User: What surface of DsbA from Baekduia soli does this minibinder cover?
Target: MCTGYGPRTPVDEPRTLTSAPLPGLRDDDHVRGTGELVVMYGDFSCPRCAVVALELAHGGDRVAFRHFALKARHPRAVALARAAEAAALQDAFWAFHDALFSDQGHIDDPHLWQRCATLGLDVARFDADRRSDAVARRVARDLQEGMRAGVTATPALLRPR
Starting binder: EMILEFDKDSDEEPILEFAVETLKEIVKEEFPELKTEKEVDEEVEEIIKNYEKNKEEAKKLNQ

Modelled complex:
Amino acid sequence: MCTGYGPRTPVDEPRTLTSAPLPGLRDDDHVRGTGELVVMYGDFSCPRCAVVALELAHGGDRVAFRHFALKARHPRAVALARAAEAAALQDAFWAFHDALFSDQGHIDDPHLWQRCATLGLDVARFDADRRSDAVARRVARDLQEGMRAGVTATPALLRPR
Amino acid sequence: EMILEFDKDSDEEPILEFAVETLKEIVKEEFPELKTEKEVDEEVEEIIKNYEKNKEEAKKLNQ
């Protein structure tokens, strides 16, 4: 049974305060795994984000990833976040997320296209989608919501009490 | 109720621990719907308030 990407927020009624409405746990959040919920605010250019993302991937948590792409901190942050969202539109968010964090030394456009090709994605569609208003709005929304919630550095983790 | 935790091993300093003018410039850039200096100041104050609240909550959990 593929635990694949997509609307993966079935109506669960866990008994914890934090499994009901996380302010902003959204139907369109990228989620994988099955354990306790952890929401990570991260930046694909941030070295500690790579370490934490891999730790979460192996730790058994249910992980939601949100962008905190602050270009004042990392020049490619926004472009990488938009690339991951473009991959998400072809059901490959987590594969692209993992590829980016596994090799932060190769983040220019030719390498992004190469990752798309390696993952079997439509490269022309990827290139159009990462420039789309919808992708831009999602990346900006995550940053704005993170800043309002008090995220000021990455990685930042939201966990149930 | 969610608790926000920051990575203690991160080399990245919180943007709030730099100059307030830097935070204002970031808010102006990232919240373009804010049209006045007062609106920007209010957003900055809300960000600072939530950061400090999160920091206090994290201290309680770490005893």
């Amino acid at each position: 049974m593929c635990t694949g990407y997509g609307p993966r927020t079935p109506v669960d009624e866990p008994r914890t305060l934090t499994s009901a409405p996380l302010p902003g746990l959204r139907d369109d959040d990228h989620v994988r795994g099955t354990g306790e919920l952890v929401v990570m605010y991260g930046d694909f250019s941030c070295p500690r984000c790579a370490v934490v993302a891999l730790e979460l991937a192996h730790g058994g948590d249910r992980v939601a990833f949100r962008h905190f792409a602050l270009k004042a901190r990392h020049p490619r942050a926004v472009a990488l976040a938009r690339a991951a969202e473009a991959a998400a539109l072809q059901d490959a968010f987590w594969a692209f997320h993992d590829a980016l964090f596994s090799d932060q030394g190769h983040i220019d456009d030719p390498h992004l296209w190469q990752r798309c090709a390696t993952l079997g994605l439509d490269v022309a569609r990827f290139d159009a989608d990462r420039r789309s208003d919808a992708v831009a709005r999602r990346v900006a929304r995550d940053l704005q919501e993170g800043m309002r919630a008090g995220v000021t550095a990455t990685p930042a983790l939201l966990r149930p009490r | 109720e969610m608790i926000l935790e920051f990575d203690k091993d991160s080399d990245e300093e919180p943007i709030l621990e730099f100059a307030v003018e830097t935070l204002k410039e970031i808010v102006k850039e990232e919240f373009p719907e804010l049209k006045t200096e007062k609106e920007v100041d209010e957003e900055v104050e809300e960000i600072i308030k939530n950061y400090e609240k999160n920091k206090e909550e994290a201290k309680k959990l770490n005893q």

Expert: The binder's first strand pairs with the target's Leu157 to Arg159, a loop runs past target Arg73 and Thr152, and two helices cover target Leu143 to Ala149. All structures and binding effects here are computed, not measured.

User: How would you label aspartate in place of binder Glu13 and Glu33, methionine in place of Ile15 and glutamate in place of Leu23?

Expert: Strongly detrimental, by prediction. The parent's Glu13 and Ile15 hydrogen-bond through their backbones to target Arg73 and Thr152, and Glu33 pairs with target Arg148. The variant has no reliable placement, and no single change can be blamed.

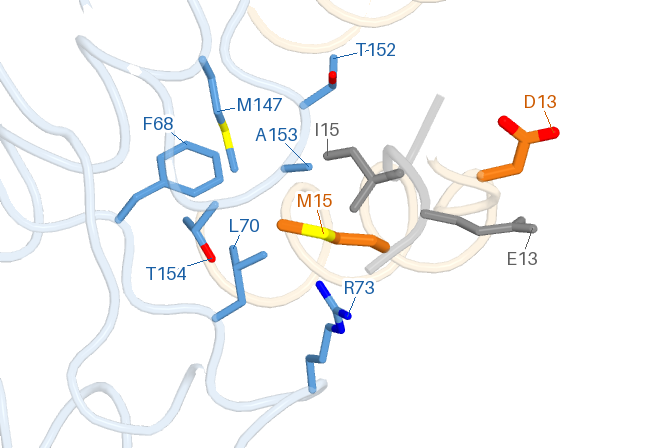
Methionine at 15 and aspartate at 13 near target Arg73 and Thr152, with old side chains gray, new ones orange and target residues blue. In every panel, a dashed line is a polar contact in that particular model; the text counts only contacts that most of the models share.

User: How would arginine in place of Ile26 and serine in place of Asn54 change the interaction?

Expert: They are predicted to weaken it greatly, leaving no convincing complex. Ile26 grazes target Leu70 and Met147, greasy neighbours that may suit a charge poorly, while Asn54 bonds to target Ala149's backbone.

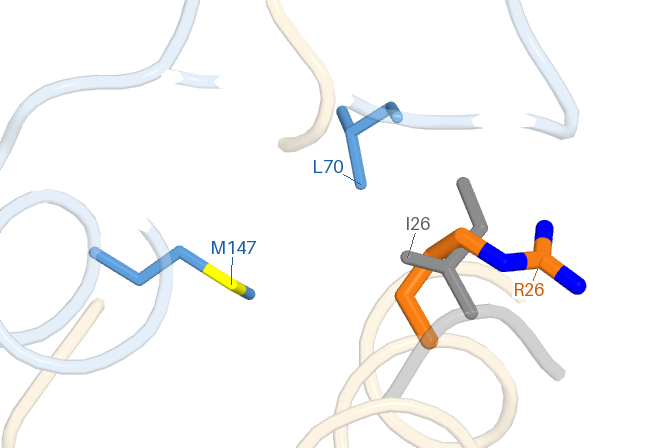
Arginine at 26 near target Leu70 and Met147.

User: Is it deleterious to put threonine in place of Ser10, tryptophan in place of Phe31, aspartate in place of Glu33 and phenylalanine in place of Ile47?

Expert: Yes, severely, in the prediction. Ser10 bonds to target Thr154, and Phe31 and Ile47 rest against target Met147. Larger rings may crowd that patch, but the variant's position is too uncertain to tell.

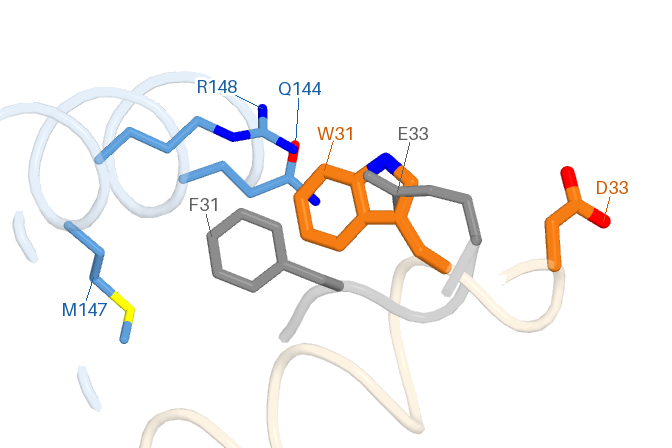
Tryptophan at 31 and aspartate at 33, overlaid on the parent's pose by target Met147 and Arg148.

User: What is the impact of aspartate in place of Glu12?

Expert: The predicted impact is positive, and this becomes the parent sequence. Oddly, the shorter loop residue gives up a salt bridge to target Arg73 and hydrogen bonds to target His74 and Thr154. Packing shifts elsewhere, with binder Tyr51 reaching target Gly150, but the contacts don't clearly explain the gain.

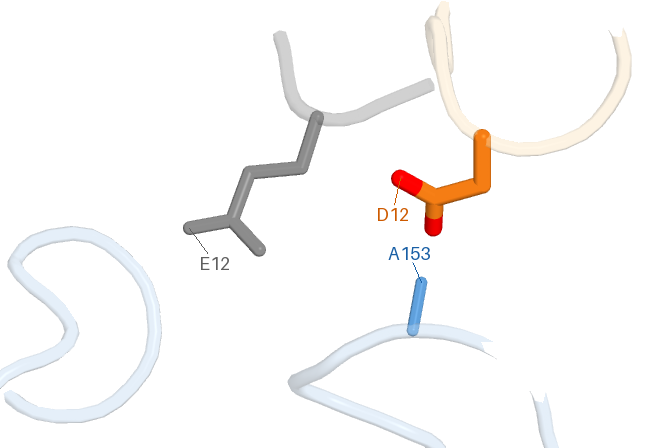
Aspartate at 12 near target Ala153, with the old binder overlaid.

User: Is a variant with valine in place of Glu1, threonine in place of Ile3, alanine in place of Leu23 and lysine in place of Asn50 worth synthesizing?

Expert: No, it is predicted to bind far worse, without a dependable pose. It removes side chains that meet target Arg161 (Glu1, Ile3) and bond to target Arg148's backbone (Asn50).

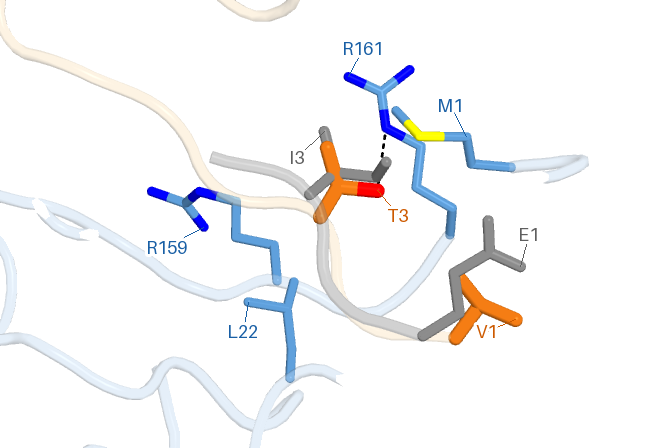
Threonine at 3 and valine at 1 near target Arg159 and Arg161.

User: What is your verdict on aspartate in place of Glu30 and glutamine in place of Asn50?

Expert: Very unfavourable; predicted binding drops and the binder sits differently. These helix positions lose their hold on target Leu143 and Gln144, and on Arg148 and Ala149, respectively, suggesting that length matters at one or both.

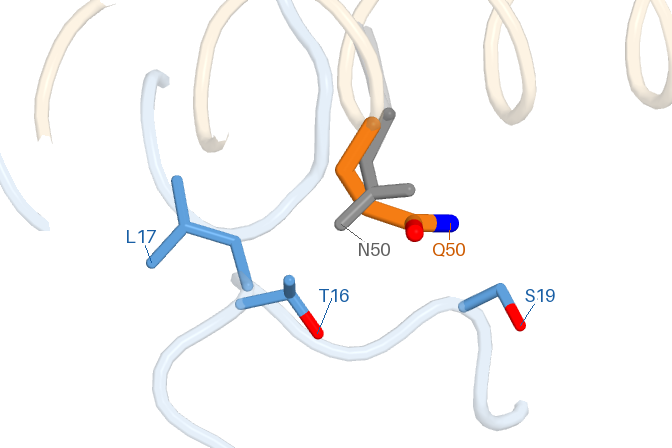
Glutamine at 50 near target Thr16, Leu17 and Ser19, with the old binder overlaid.

User: Which label fits tyrosine in place of Asp12?

Expert: Highly detrimental, as modelled. The ring gains contact with target Ala153, but the binder shifts and its Met2 leaves target Leu22 and Gly24. This position seems to favour a short side chain.

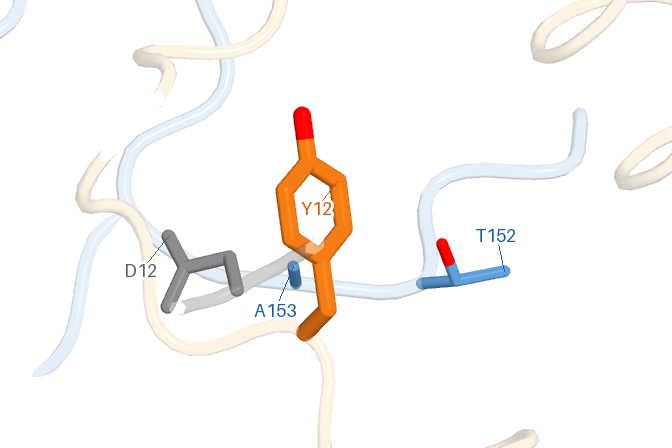
Tyrosine at 12 beside target Thr152 and Ala153.

User: What would proline in place of Ala19 and glutamine in place of Glu43 do?

Expert: They are expected to strengthen binding, and both join the parent sequence. Position 43 trades its salt bridge with target Arg148 for a glancing touch. Proline makes no lasting contact but might stiffen the loop; the contacts leave the gain unexplained.

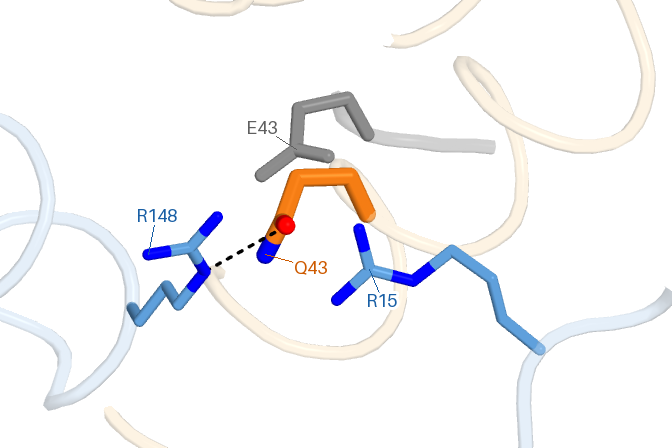
Glutamine at 43 near target Arg15 and Arg148.

User: Is tyrosine in place of Glu30, with leucine in place of Pro32, deleterious?

Expert: Yes, the predicted loss is large. Tyrosine adds contacts with target Val78 and Lys71, while position 32 still only skims target Gln144. However, the binder shifts and its strand loses packing against target Ala156 and Leu157, possibly outweighing those additions.

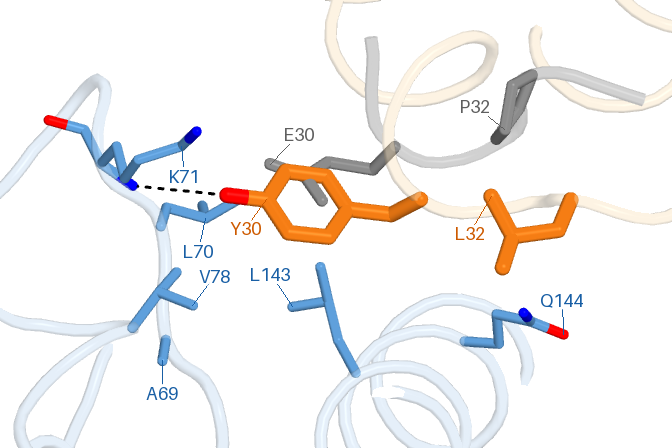
Tyrosine at 30 and leucine at 32 near target Lys71, Val78 and Gln144.

User: How would you describe aspartate in place of Glu1 and Glu30, serine in place of Glu17 and arginine in place of Glu42?

Expert: The expected effect is negative. Position 1 keeps its backbone bond, but 17 loses its salt bridge to target Arg73, 30 loses target Leu70, and 42 loses target Leu17. Any of these could contribute.

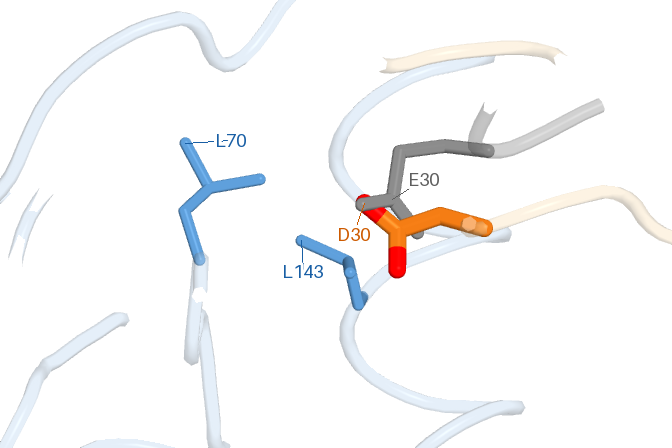
Aspartate at 30 near target Leu70 and Leu143.

User: Is glycine in place of Glu17 alone worth making?

Expert: No, it is predicted to bind more weakly. The loop's salt bridge to target Arg73 disappears with the side chain, so that charge pair appears useful in this parent.

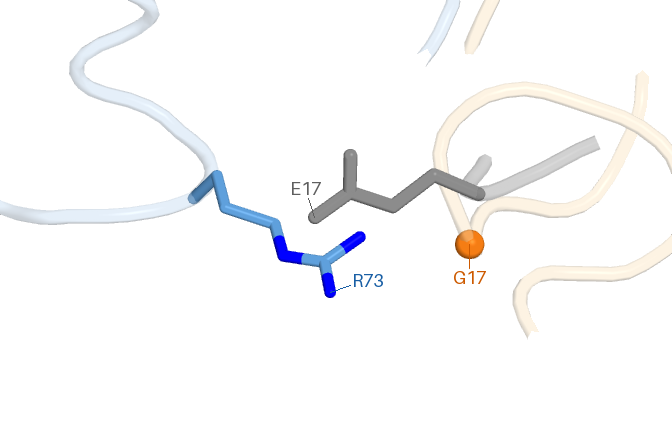
Glycine at 17 near target Arg73, with the old binder overlaid.

User: And your verdict on valine in place of Ile47?

Expert: Unfavourable; computed binding goes down. Valine still meets target Met147 from the second helix, but perhaps fills the space less well. Binder Lys53 also loses its hydrogen bond to target Ser19.

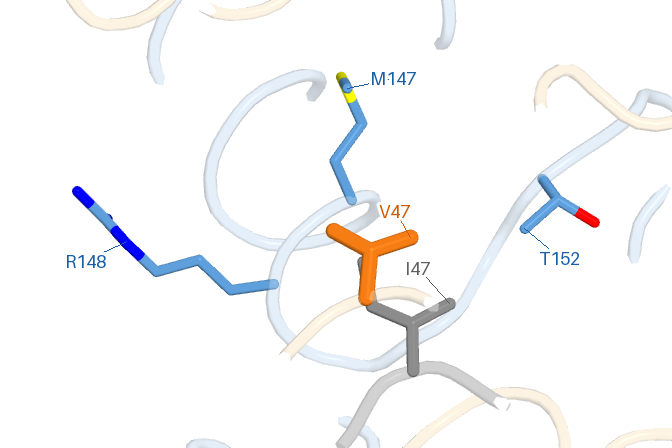
Valine at 47 near target Met147, Arg148 and Thr152.

User: How would you label glutamine in place of Met2, aspartate in place of Glu5 and Asn50, and lysine in place of Pro32?

Expert: Very detrimental, by prediction, with no trustworthy pose. Met2 nestles among target Leu22, Leu158 and Pro160, where a polar group may fit poorly. Glu5's bridge to target Arg159 and Asn50's hydrogen bonds are also at stake.

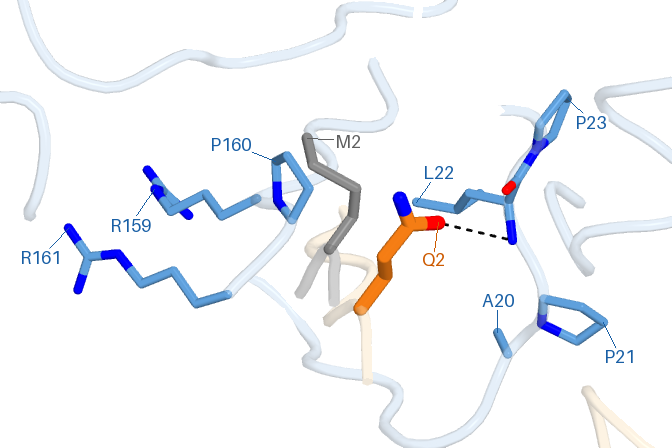
Glutamine at 2 near target Leu22 and Pro160.

User: How would glycine in place of Glu5, asparagine in place of Asp9, isoleucine in place of Val27 and lysine in place of Glu46 affect binding?

Expert: They would weaken it sharply in the model, leaving the placement unresolved. The acids that pair with target Arg159 and Arg48 both go, and glycine may loosen the strand. Val27 and Glu46 only brush the target in the parent.

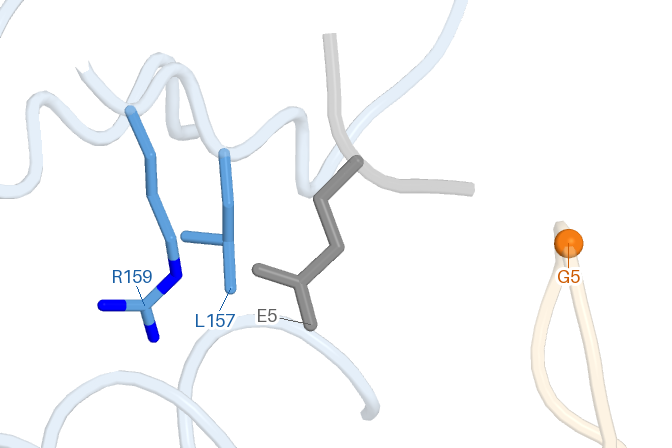
Glycine at 5, overlaid on the parent's pose by target Leu157 and Arg159.

User: Is it deleterious to put tyrosine in place of Pro14, leucine in place of Ile15, glycine in place of Glu17 and lysine in place of Glu46?

Expert: No, it is predicted to be advantageous, and all four enter the parent sequence. Loop positions 14 and 15 previously lacked stable contacts. Tyrosine now packs among target Phe68, Leu70 and Arg73, hydrogen-bonding to target Asp43 and the Phe68 and Leu70 backbones. Leucine lies against target Leu70, Met147 and Thr152, and lysine meets target Leu17. Together these plausibly outweigh the Arg73 salt bridge lost at 17.

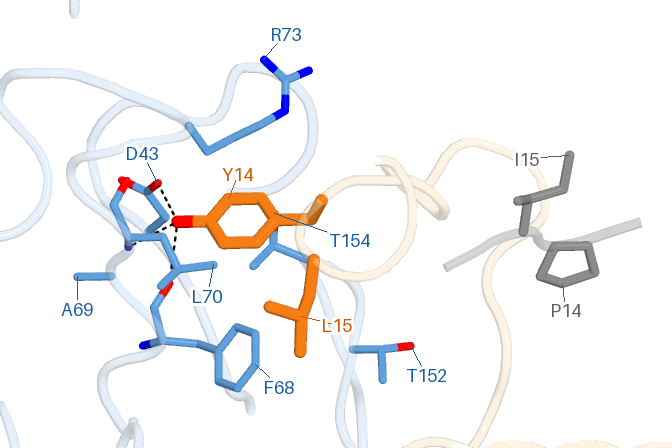
Tyrosine at 14 and leucine at 15 by target Asp43, Phe68, Leu70 and Thr152, with the old binder overlaid.

User: What is the impact of glutamine in place of Leu15 and methionine in place of Ile47?

Expert: Strongly negative, as modelled. Methionine still touches target Met147, but glutamine loses leucine's hydrophobic packing and backbone bond to target Thr152. Binder Tyr14 also lets go of target Asp43, suggesting the neighbouring loop residues support each other.

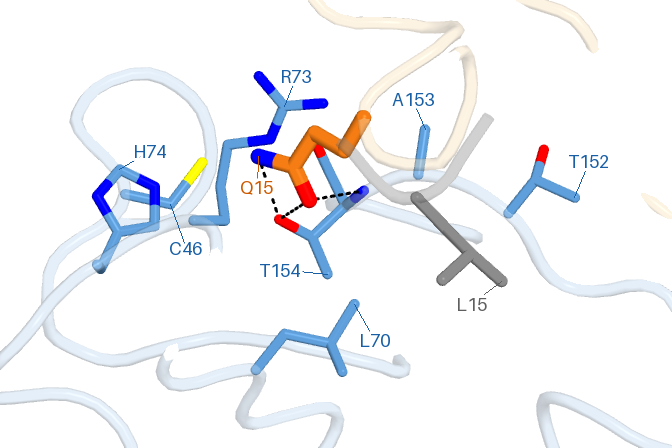
Glutamine at 15 near target Leu70 and Thr152.

User: Is lysine in place of Glu5, serine in place of Asp11, asparagine in place of Glu30 and glutamine in place of Glu33 worth synthesizing?

Expert: No, predicted binding is much worse. The salt bridges from 5 and 33 to target Arg159 and Arg148 vanish, 11 loses its backbone bond to target Thr154, and 30 slips off target Met147. Removing acids probably suits this arginine-rich surface poorly.

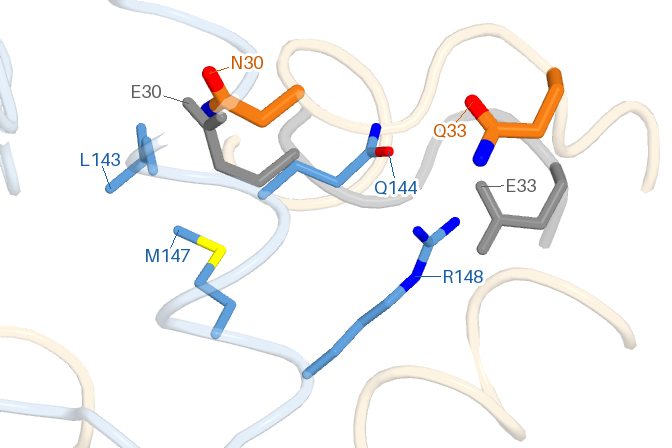
Asparagine at 30 and glutamine at 33 near target Gln144, Met147 and Arg148.

User: Which design is best overall?

Expert: The one carrying Asp12, Tyr14, Leu15, Gly17, Pro19, Gln43 and Lys46, confidently modelled and predicted to bind far better than the start: EMILEFDKDSDDEYLLGFPVETLKEIVKEEFPELKTEKEVDEQVEKIIKNYEKNKEEAKKLNQ

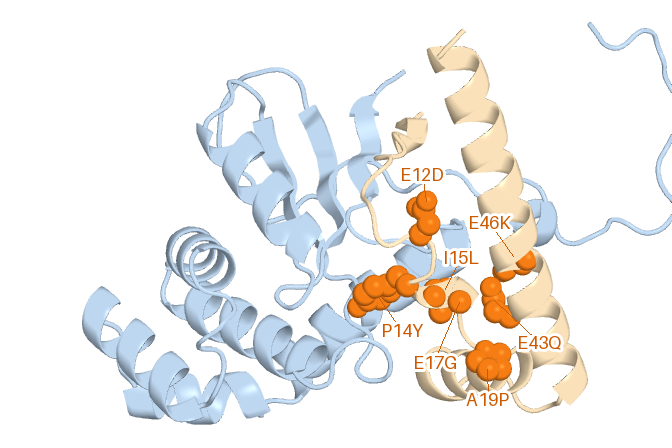
The final complex, with the target pale blue, the binder pale orange and changed side chains as orange spheres.

User: What does this target want from a binder?

Expert: The predictions favour a strand paired with target Leu157 to Arg159, with hydrophobic Met2 and Leu4. They favour binder Tyr14, whose ring packs while its hydroxyl can hydrogen-bond, beside a greasy Leu15, and Phe31 and Ile47 against target Met147. Acids at binder positions 5, 7 and 33 match target arginines, while Glu30 and Asn50 hold the helices against the target.

They disfavour bulk at 12 and a smaller residue at 47. Variants with polar residues at 2 or 15, or replacements at 5, 30 or 50, also fare poorly, though always alongside other changes.